Single edits to a minibinder against a Streptomyces acyl carrier protein

The starting design was a helical minibinder of 94 residues, modelled against an acyl carrier protein from Streptomyces.

Target sequence: MSEPTPPSAPDADALLALVLATAGEVFGHQVVATDDFFALGGDSVAAVELATSLEERLDLDVDSRLIFSTDSIGDLAHHLLRAAGETATTADRGPAVGEDR

Starting design: SRHVAYLRRSARGSSPEMQRLNEQAAELLEAVERGGGVLSEAQERRAAEVLAQMVEVARTPEELINTLFFYILLPGVDERPVRRVYRLYLRVRQ

Here is the predicted structure of the unmutated complex.
């Protein structure tokens, strides 16, 4: 059974892996989904750095406050997956194929 | 809340002036939390005053980390000022 390759909707596993990898870069060690941002030693600087890197990699607005409000890095990824799904839905309706004629 | 407790703990190495400002920030956040997480107009003005003073007084990277912490905890805060304080932190860290 083959799966489609187009990234029209975010792959939950791929997004989680990206979020964990990005967090690992910020903290300088491996991060797992059950890790709590503050228990990892996260501070306000780490939150800004993580939010900025995630914005660049996901092409989504990511506020540092979101980092502070999640219970785990996996929870953060879940929130971002939902945001990416909403953005993809809006983009498909709005600018795609130039239906704004 | 655990975030306010963290804010208080993170201020322990700060100058006495920063510690007083950090306590004012913590008290403001607790009052906002008790009021349902929405800042009144008076609380917005107070937050802006405390933030401005913290930025003026901060001398160390750690003090700017505390200032940034308060900024991020404020409900409805725009990310642009947060990033501006972060850039100041980068300059002071050097």
């Amino acid at each position: 059974m083959s799966e489609p390759t187009p990234p029209s909707a975010p792959d939950a596993d791929a997004l989680l892996a990206l979020v964990l990898a990005t967090a690992g870069e910020v903290f300088g060690h491996q991060v797992v989904a059950t890790d709590d941002f503050f228990a990892l030693g996260g501070d306000s600087v780490a939150a800004v750095e993580l939010a900025t890197s995630l914005e660049e990699r996901l092409d989504l607005d990511v506020d540092s406050r979101l980092i502070f409000s999640t219970d785990s890095i996996g929870d953060l990824a879940h929130h971002l997956l939902r945001a990416a799904g909403e953005t993809a839905t809006t983009a498909d309706r709005g600018p795609a194929v130039g239906e704004d004629r | 809340s655990r975030h306010v407790a963290y804010l208080r703990r993170s201020a322990r190495g700060s100058s006495p002036e920063m510690q007083r400002l950090n306590e004012q920030a913590a008290e403001l956040l607790e009052a906002v939390e008790r009021g349902g997480g929405v800042l009144s107009e008076a609380q917005e003005r107070r937050a802006a005053e405390v933030l401005a003073q913290m930025v003026e007084v901060a001398r160390t990277p750690e003090e700017l980390i505390n200032t940034l912490f308060f900024y991020i905890l404020l409900p409805g805060v725009d990310e642009r000022p947060v990033r501006r304080v972060y850039r100041l932190y980068l300059r002071v860290r050097q």

Binder helix 4 laid Ile65, Leu68, Phe69, Ile72 and Leu73 across a target surface formed by Phe38, Asp43, Ser44, Val45, Val48, Ser64, Arg65 and Phe68. On one side, binder helix 5 brought Glu79, Arg83, Tyr86 and Tyr89 against the target, reaching polar residues such as Glu49, Thr52, Glu55 and Asp63. On the other, His3 of binder helix 1 met the target's Phe38 and Phe68.

All structures and outcomes here were computed, not measured, with each effect coming from a comparison of predicted interfaces. Every mutant was made from the running best and judged against it, and every edit refers to the binder.

Mutant 1. L74P ranked far lower than the starting design. Leu74, in the loop after helix 4, had hydrogen-bonded through its backbone to the target's Arg65. With proline there, the model could not place the binder reliably. Proline is compact and restricts the backbone, so the loop may have missed the bulk of leucine or changed shape.

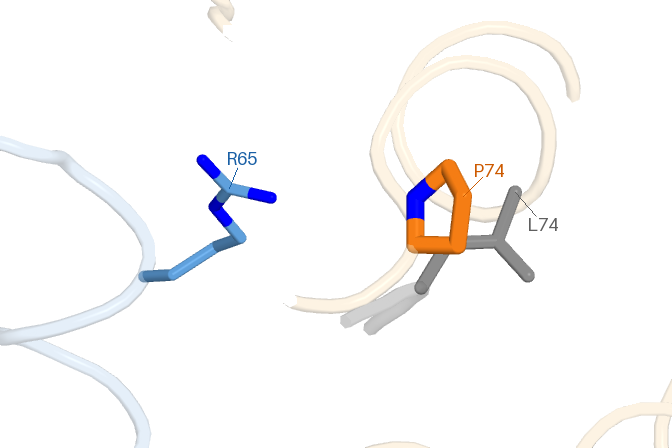
L74P beside the target's Arg65, with the old side chain in gray, the new one in orange and target residues in blue. Only one of the repeated predictions is pictured each time, with dashes for its possible hydrogen bonds; the text goes by what most predictions agree on, which may be fewer bonds.

Mutant 2. V77F underperformed badly in silico. Val77, in the same loop, had made no consistent contact with the target, and the phenylalanine only grazed the target's Arg65. So small a change in contacts did not explain the drop, though the ring may have been hard for the loop to accommodate.

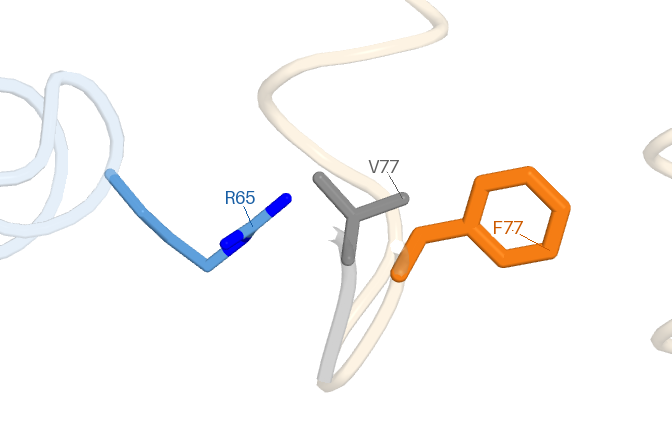
V77F with the target's Arg65.

Mutant 3. A31E ranked about level with the running best and was not kept. Position 31, in helix 2, stayed clear of the target as either alanine or glutamate. Binder Leu68 lost its packing against the target's Ser44 and Val48, at no evident cost.

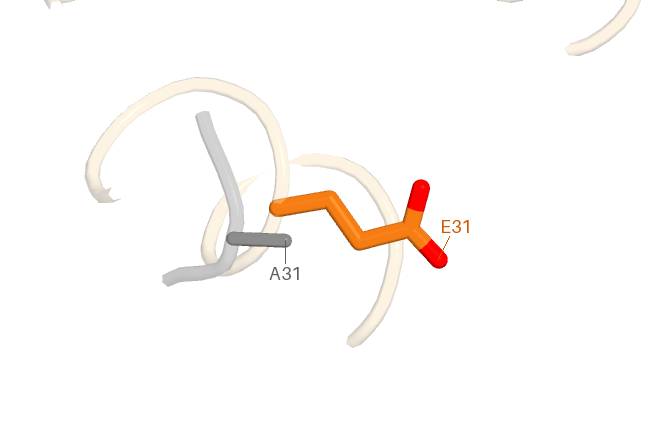
A31E, with no target residue near enough to draw.

Mutant 4. H3F was less likely to bind, by the model. His3 in helix 1 had rested against the target's Phe38 and hydrogen-bonded to the backbone of target Phe68. Phenylalanine kept the first contact, but its ring has no polar atom to make the second. Binder Ile65 also came away from target Asp43. The missing hydrogen bond was a plausible cause.

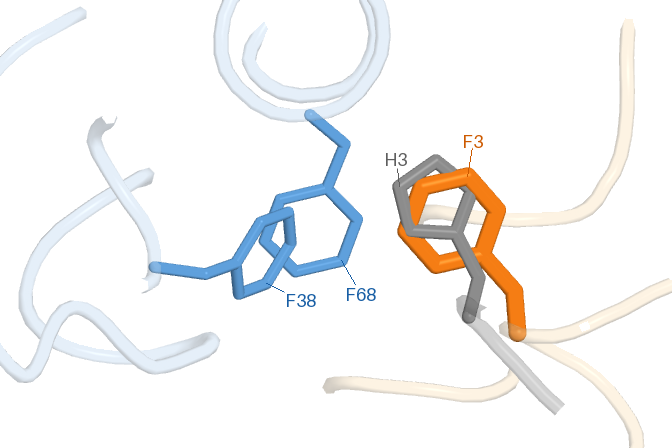
H3F with the target's Phe38 and Phe68.

Mutant 5. R2Q ranked lower. Arg2 in helix 1 had just brushed the target's Asp71, and glutamine made no lasting contact. Elsewhere, binder Phe69 gained packing with target Asp43, while binder Leu68 lost it with Ser44 and Val48. A positive charge near the aspartate may have helped even without close contact.

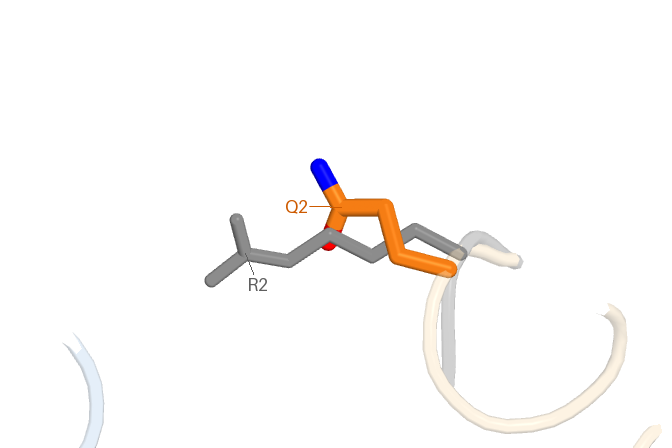
R2Q, with the old binder laid onto the new pose and no target residue near enough to draw.

Mutant 6. With L74A, the binder was much less likely to bind, by the model. Where Leu74 had made a backbone hydrogen bond to the target's Arg65, alanine left the whole placement uncertain. Alanine has the same backbone groups as leucine, so this result and the proline result together suggested that side-chain bulk mattered here.

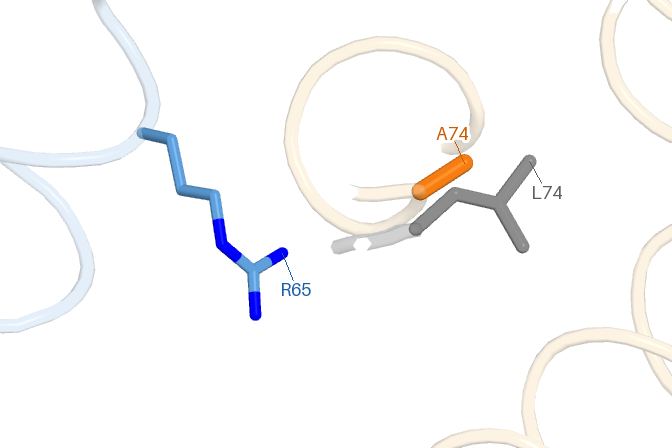
L74A with the target's Arg65.

Mutant 7. R2L ranked far lower. The light touch of Arg2 on the target's Asp71 gave way to a complex the model could not settle. Both replacements at this position removed the positive charge, and leucine also put a nonpolar group near an acidic residue, which may explain why it fared worse than glutamine.

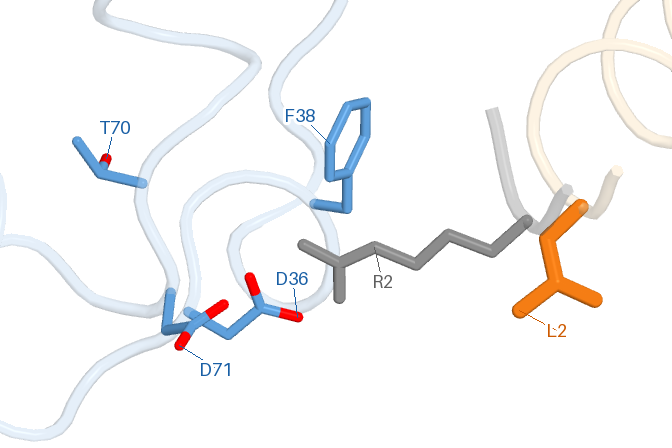
R2L with the target's Asp36, Phe38, Thr70 and Asp71.

Mutant 8. E79A underperformed in silico. Glu79 in helix 5 had lain against the target's Asp63 and Ser64, hydrogen-bonding to both the side chain and the backbone of the serine. Alanine reached neither residue. The edit removed an apparent repulsion between Glu79 and Asp63, but the hydrogen bonds seemed to be worth more than that relief.

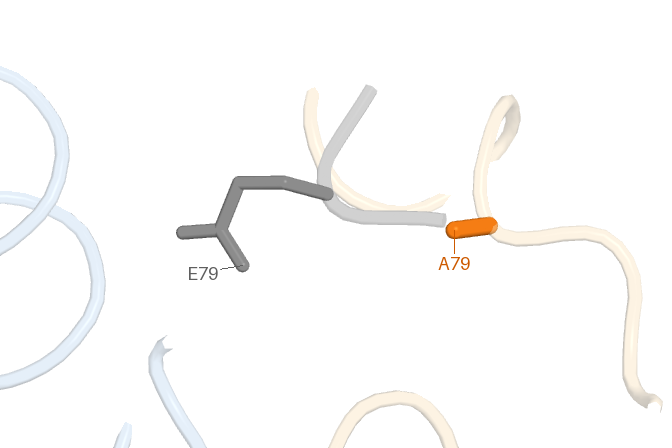
E79A, with the old binder laid onto the new pose and no target residue near enough to draw.

Mutant 9. I65F ranked far below the running best. Ile65 in helix 4 had fitted against the target's Asp43 and Val45, with a backbone hydrogen bond to Ser44. No dependable arrangement emerged with phenylalanine. The helix approached the target closely here, probably leaving too little room for a rigid ring.

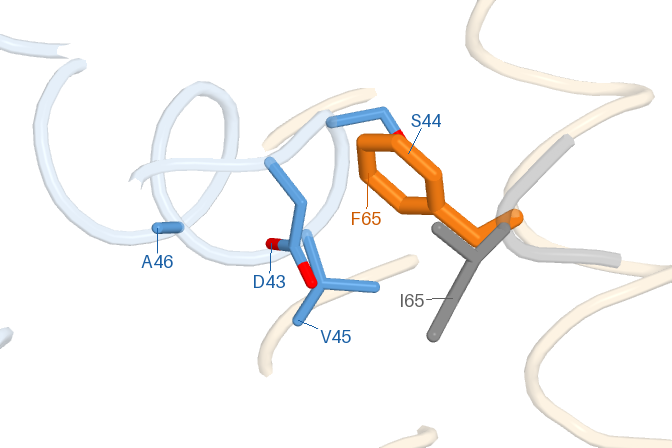
I65F laid onto the earlier design's pose, with the target's Asp43, Ser44, Val45 and Ala46.

Mutant 10. L74F outperformed the starting design by a wide margin in silico and became the running best. The backbone hydrogen bond from Leu74 to the target's Arg65 gave way to a glancing contact from Phe74. Binder Arg2 gained packing with target Phe38, as did binder Phe69 with Asp43. Meanwhile, binder Leu73 lost its backbone bond to Arg65, and binder Tyr86 left Val45. These exchanges did not clearly account for so large a gain. Given the proline and alanine results, a large hydrophobic side chain may have steadied the loop and the end of helix 4.

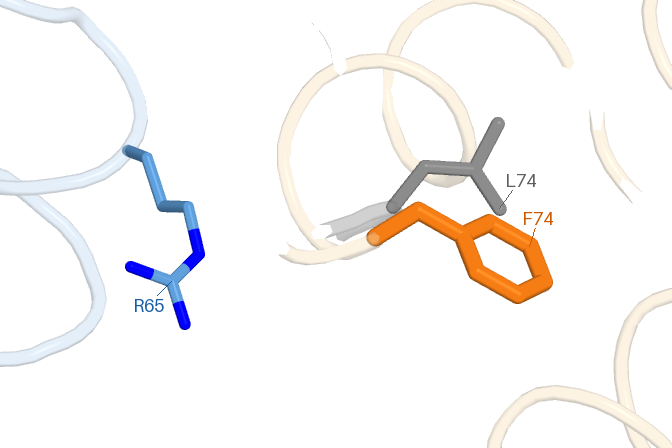
L74F with the target's Arg65.

Mutant 11. V92A, made on the L74F design, ranked far lower. Val92 in helix 5 had no regular contact with the target, yet with alanine the model lost confidence in the binder's position. The contacts offered no explanation; the valine may have supported the binder's own fold.

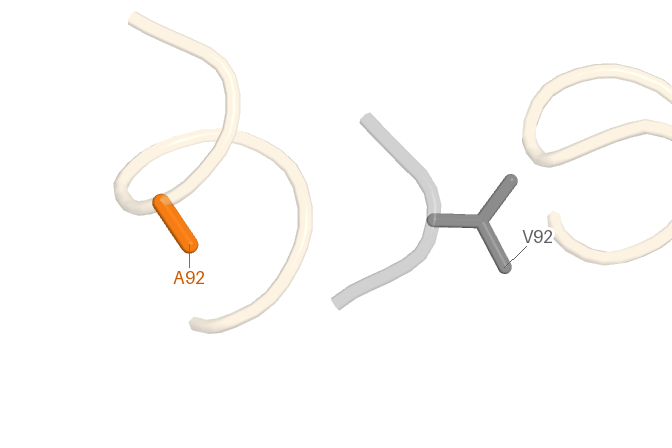
V92A laid onto the earlier design's pose, with no target residue near enough to draw.

Mutant 12. L68F was far less likely to bind, by the model. Binder Leu68 in helix 4 had nestled against the target's Ser44, Val45 and Val48, and the mutant could not be docked with any certainty. Phenylalanine is also hydrophobic, so its larger, flatter shape was the likely difficulty among these small side chains.

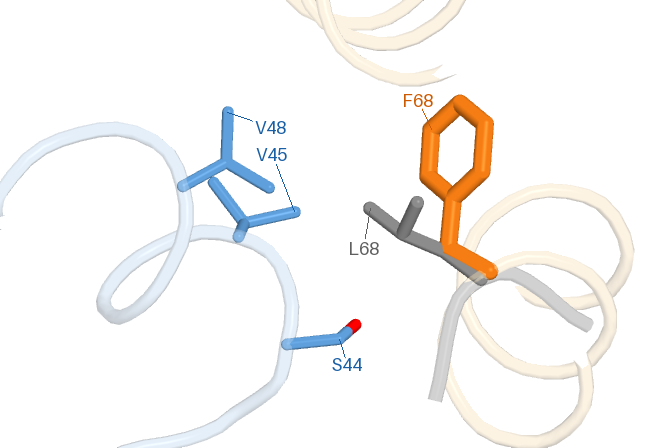
L68F laid onto the earlier design's pose, with the target's Ser44, Val45 and Val48.

Mutant 13. F69I underperformed heavily in silico. Phe69 in helix 4 had spanned the target's Phe38, Asp43, Ser44 and Phe68, whereas isoleucine yielded no trustworthy complex. A shorter aliphatic side chain probably could not fill the space beside the target's aromatic rings.

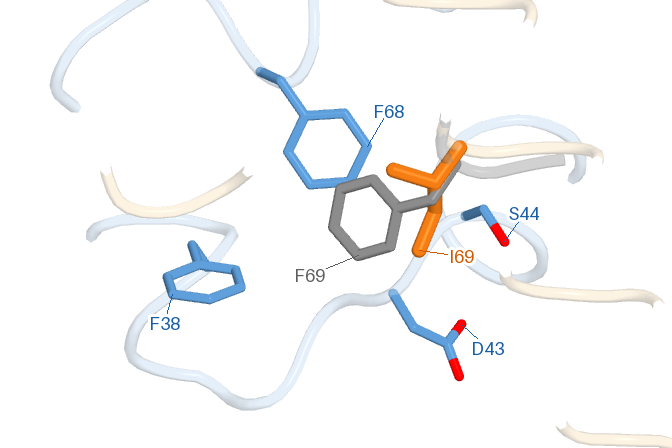
F69I laid onto the earlier design's pose, with the target's Phe38, Asp43, Ser44 and Phe68.

Mutant 14. L68Q ranked far lower. The fit of binder Leu68 against the target's Ser44, Val45 and Val48 was again replaced by an uncertain placement. Glutamine is close to leucine in size, but its polar amide is a poor partner for valines. Taken with L68F, this suggested that the site needed both a nonpolar surface and a leucine-like shape.

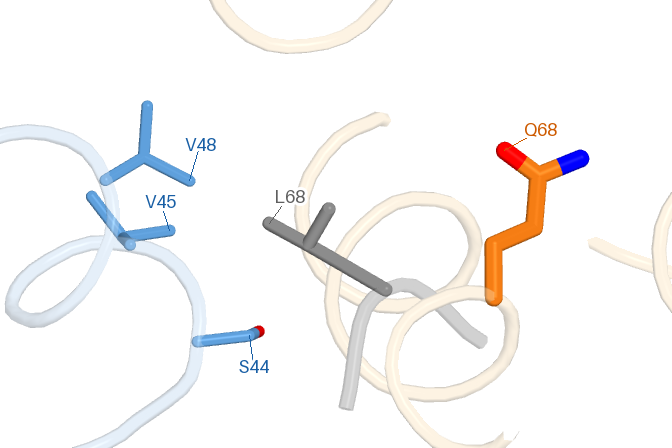
L68Q with the target's Ser44, Val45 and Val48.

Mutant 15. F69L left the binder much less likely to bind, by the model. Leucine still met the target's Ser44 and Phe68, but no longer reached Phe38 or Asp43 as Phe69 had. Binder Tyr6 also lost its contact with target Phe38, and binder Ile65 its contact with Asp43. As with isoleucine, hydrophobicity alone seemed insufficient without the reach of the ring.

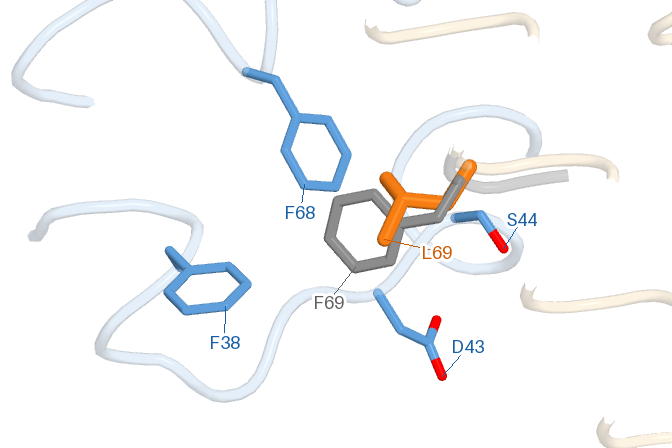
F69L with the target's Phe38, Asp43, Ser44 and Phe68.

Mutant 16. P81E ranked higher and was carried forward alongside L74F. Position 81, early in helix 5, stayed off the target both before and after. Binder Leu73 regained its backbone hydrogen bond to target Arg65, and binder Arg83 bonded to the backbone of Val62. Binder Arg2 and Tyr6 came away from target Phe38, and binder Phe69 from Asp43. The benefit was presumably indirect, with glutamate perhaps letting the start of the helix sit more favorably than proline had.

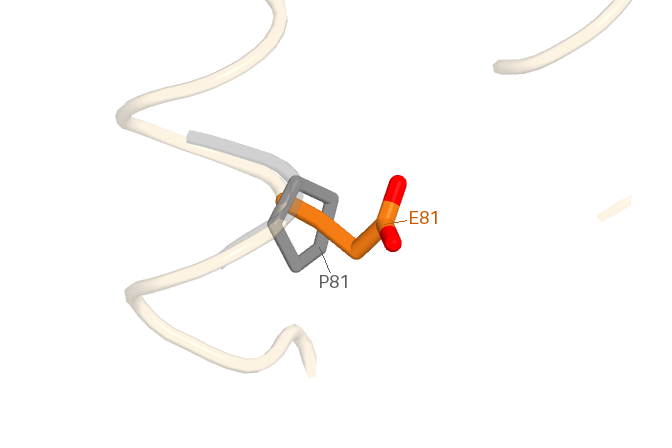
P81E, with no target residue near enough to draw.

Mutant 17. P75N performed about the same in silico as the L74F and P81E design, which remained the running best. Proline and asparagine at this loop position each only skimmed the target's Arg65. Binder Phe69 lost its packing with target Phe38 without a clear penalty. The loop apparently did not depend on this proline's rigidity.

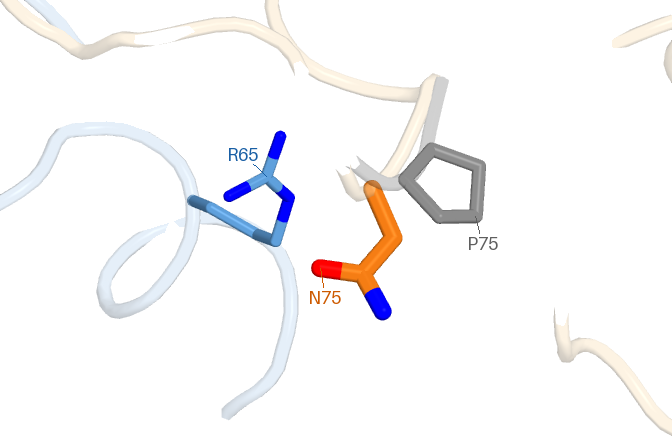
P75N with the target's Arg65.

Mutant 18. I72L underperformed the running best in silico. Ile72 in helix 4 had pressed against the target's Ser44, Ser64, Arg65 and Phe68, with a backbone hydrogen bond to Arg65. Leucine kept all of this except the packing with Arg65. Binder Leu73 lost its backbone bond to that arginine, while binder Val77 gained one. The two side chains are isomers, so the position of the branch probably determined the fit.

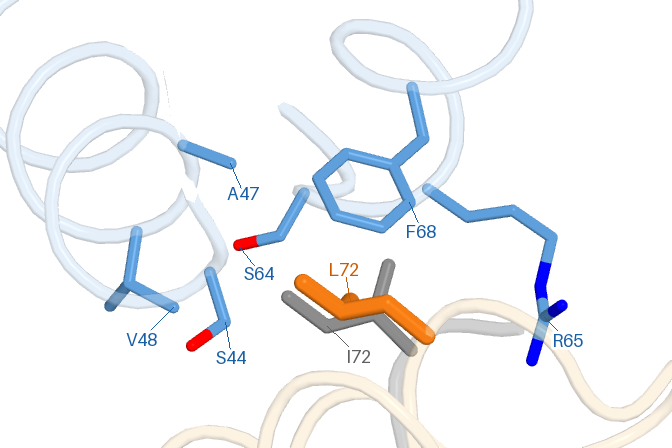
I72L with the target's Ser44, Ala47, Val48, Ser64, Arg65 and Phe68.

Mutant 19. R83H was about as likely to bind as the running best, by the model, and was not adopted. Arg83 in helix 5 had formed a salt bridge with the target's Glu55 and hydrogen bonds to Thr52 and the Val62 backbone. The shorter histidine made only faint contact with Val48 and Thr52, while binder Pro75 settled against target Arg65. Either the arginine's polar bonds added little net benefit, or the new packing offset their loss.

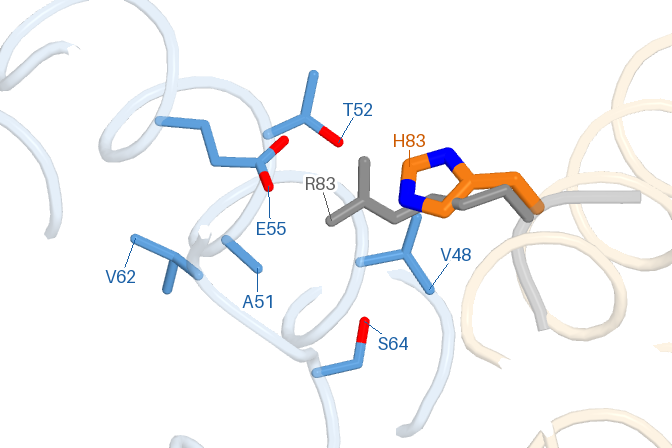
R83H with the target's Val48, Ala51, Thr52, Glu55, Val62 and Ser64.

The best design overall carried L74F and P81E. It ranked far higher than the starting design, and its interface was predicted with confidence.

Final design: SRHVAYLRRSARGSSPEMQRLNEQAAELLEAVERGGGVLSEAQERRAAEVLAQMVEVARTPEELINTLFFYILFPGVDEREVRRVYRLYLRVRQ

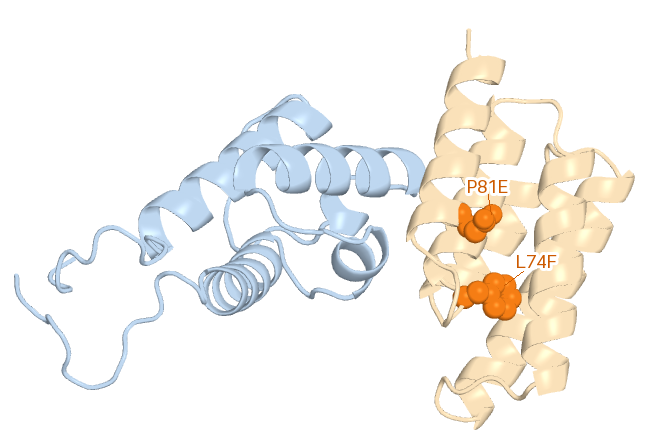
The whole final complex, with the target in pale blue, the binder in pale orange and the side chains that differ from the start as orange spheres.

For this target, the predictions favored a closely fitted hydrophobic face on binder helix 4. That meant isoleucine at 65 against the target's Asp43 and Val45, leucine at 68 against Val45 and Val48, an aromatic ring at 69 between Phe38 and Phe68, and isoleucine at 72 beside Ser64 and Arg65. Every replacement tried at these positions ranked lower, even the conservative ones.

Around that face, the model preferred binder Glu79 for hydrogen bonding to the target's Ser64, despite the nearby Asp63. It also preferred arginine at 2 and histidine at 3, although the final model kept only the packing of His3 with target Phe38. Binder Arg83 could give way to histidine despite its salt bridge. Tyr86 and Tyr89 contacted the target but were never varied. Both gains came from positions with little or no direct contact: a large hydrophobic ring at 74 and glutamate in place of proline at 81.

The predictions argued against phenylalanine at binder positions 65, 68 or 77, a polar side chain at 68, aliphatic replacements at 69, small residues at 74, and trimming Val92, even though that residue lay off the interface.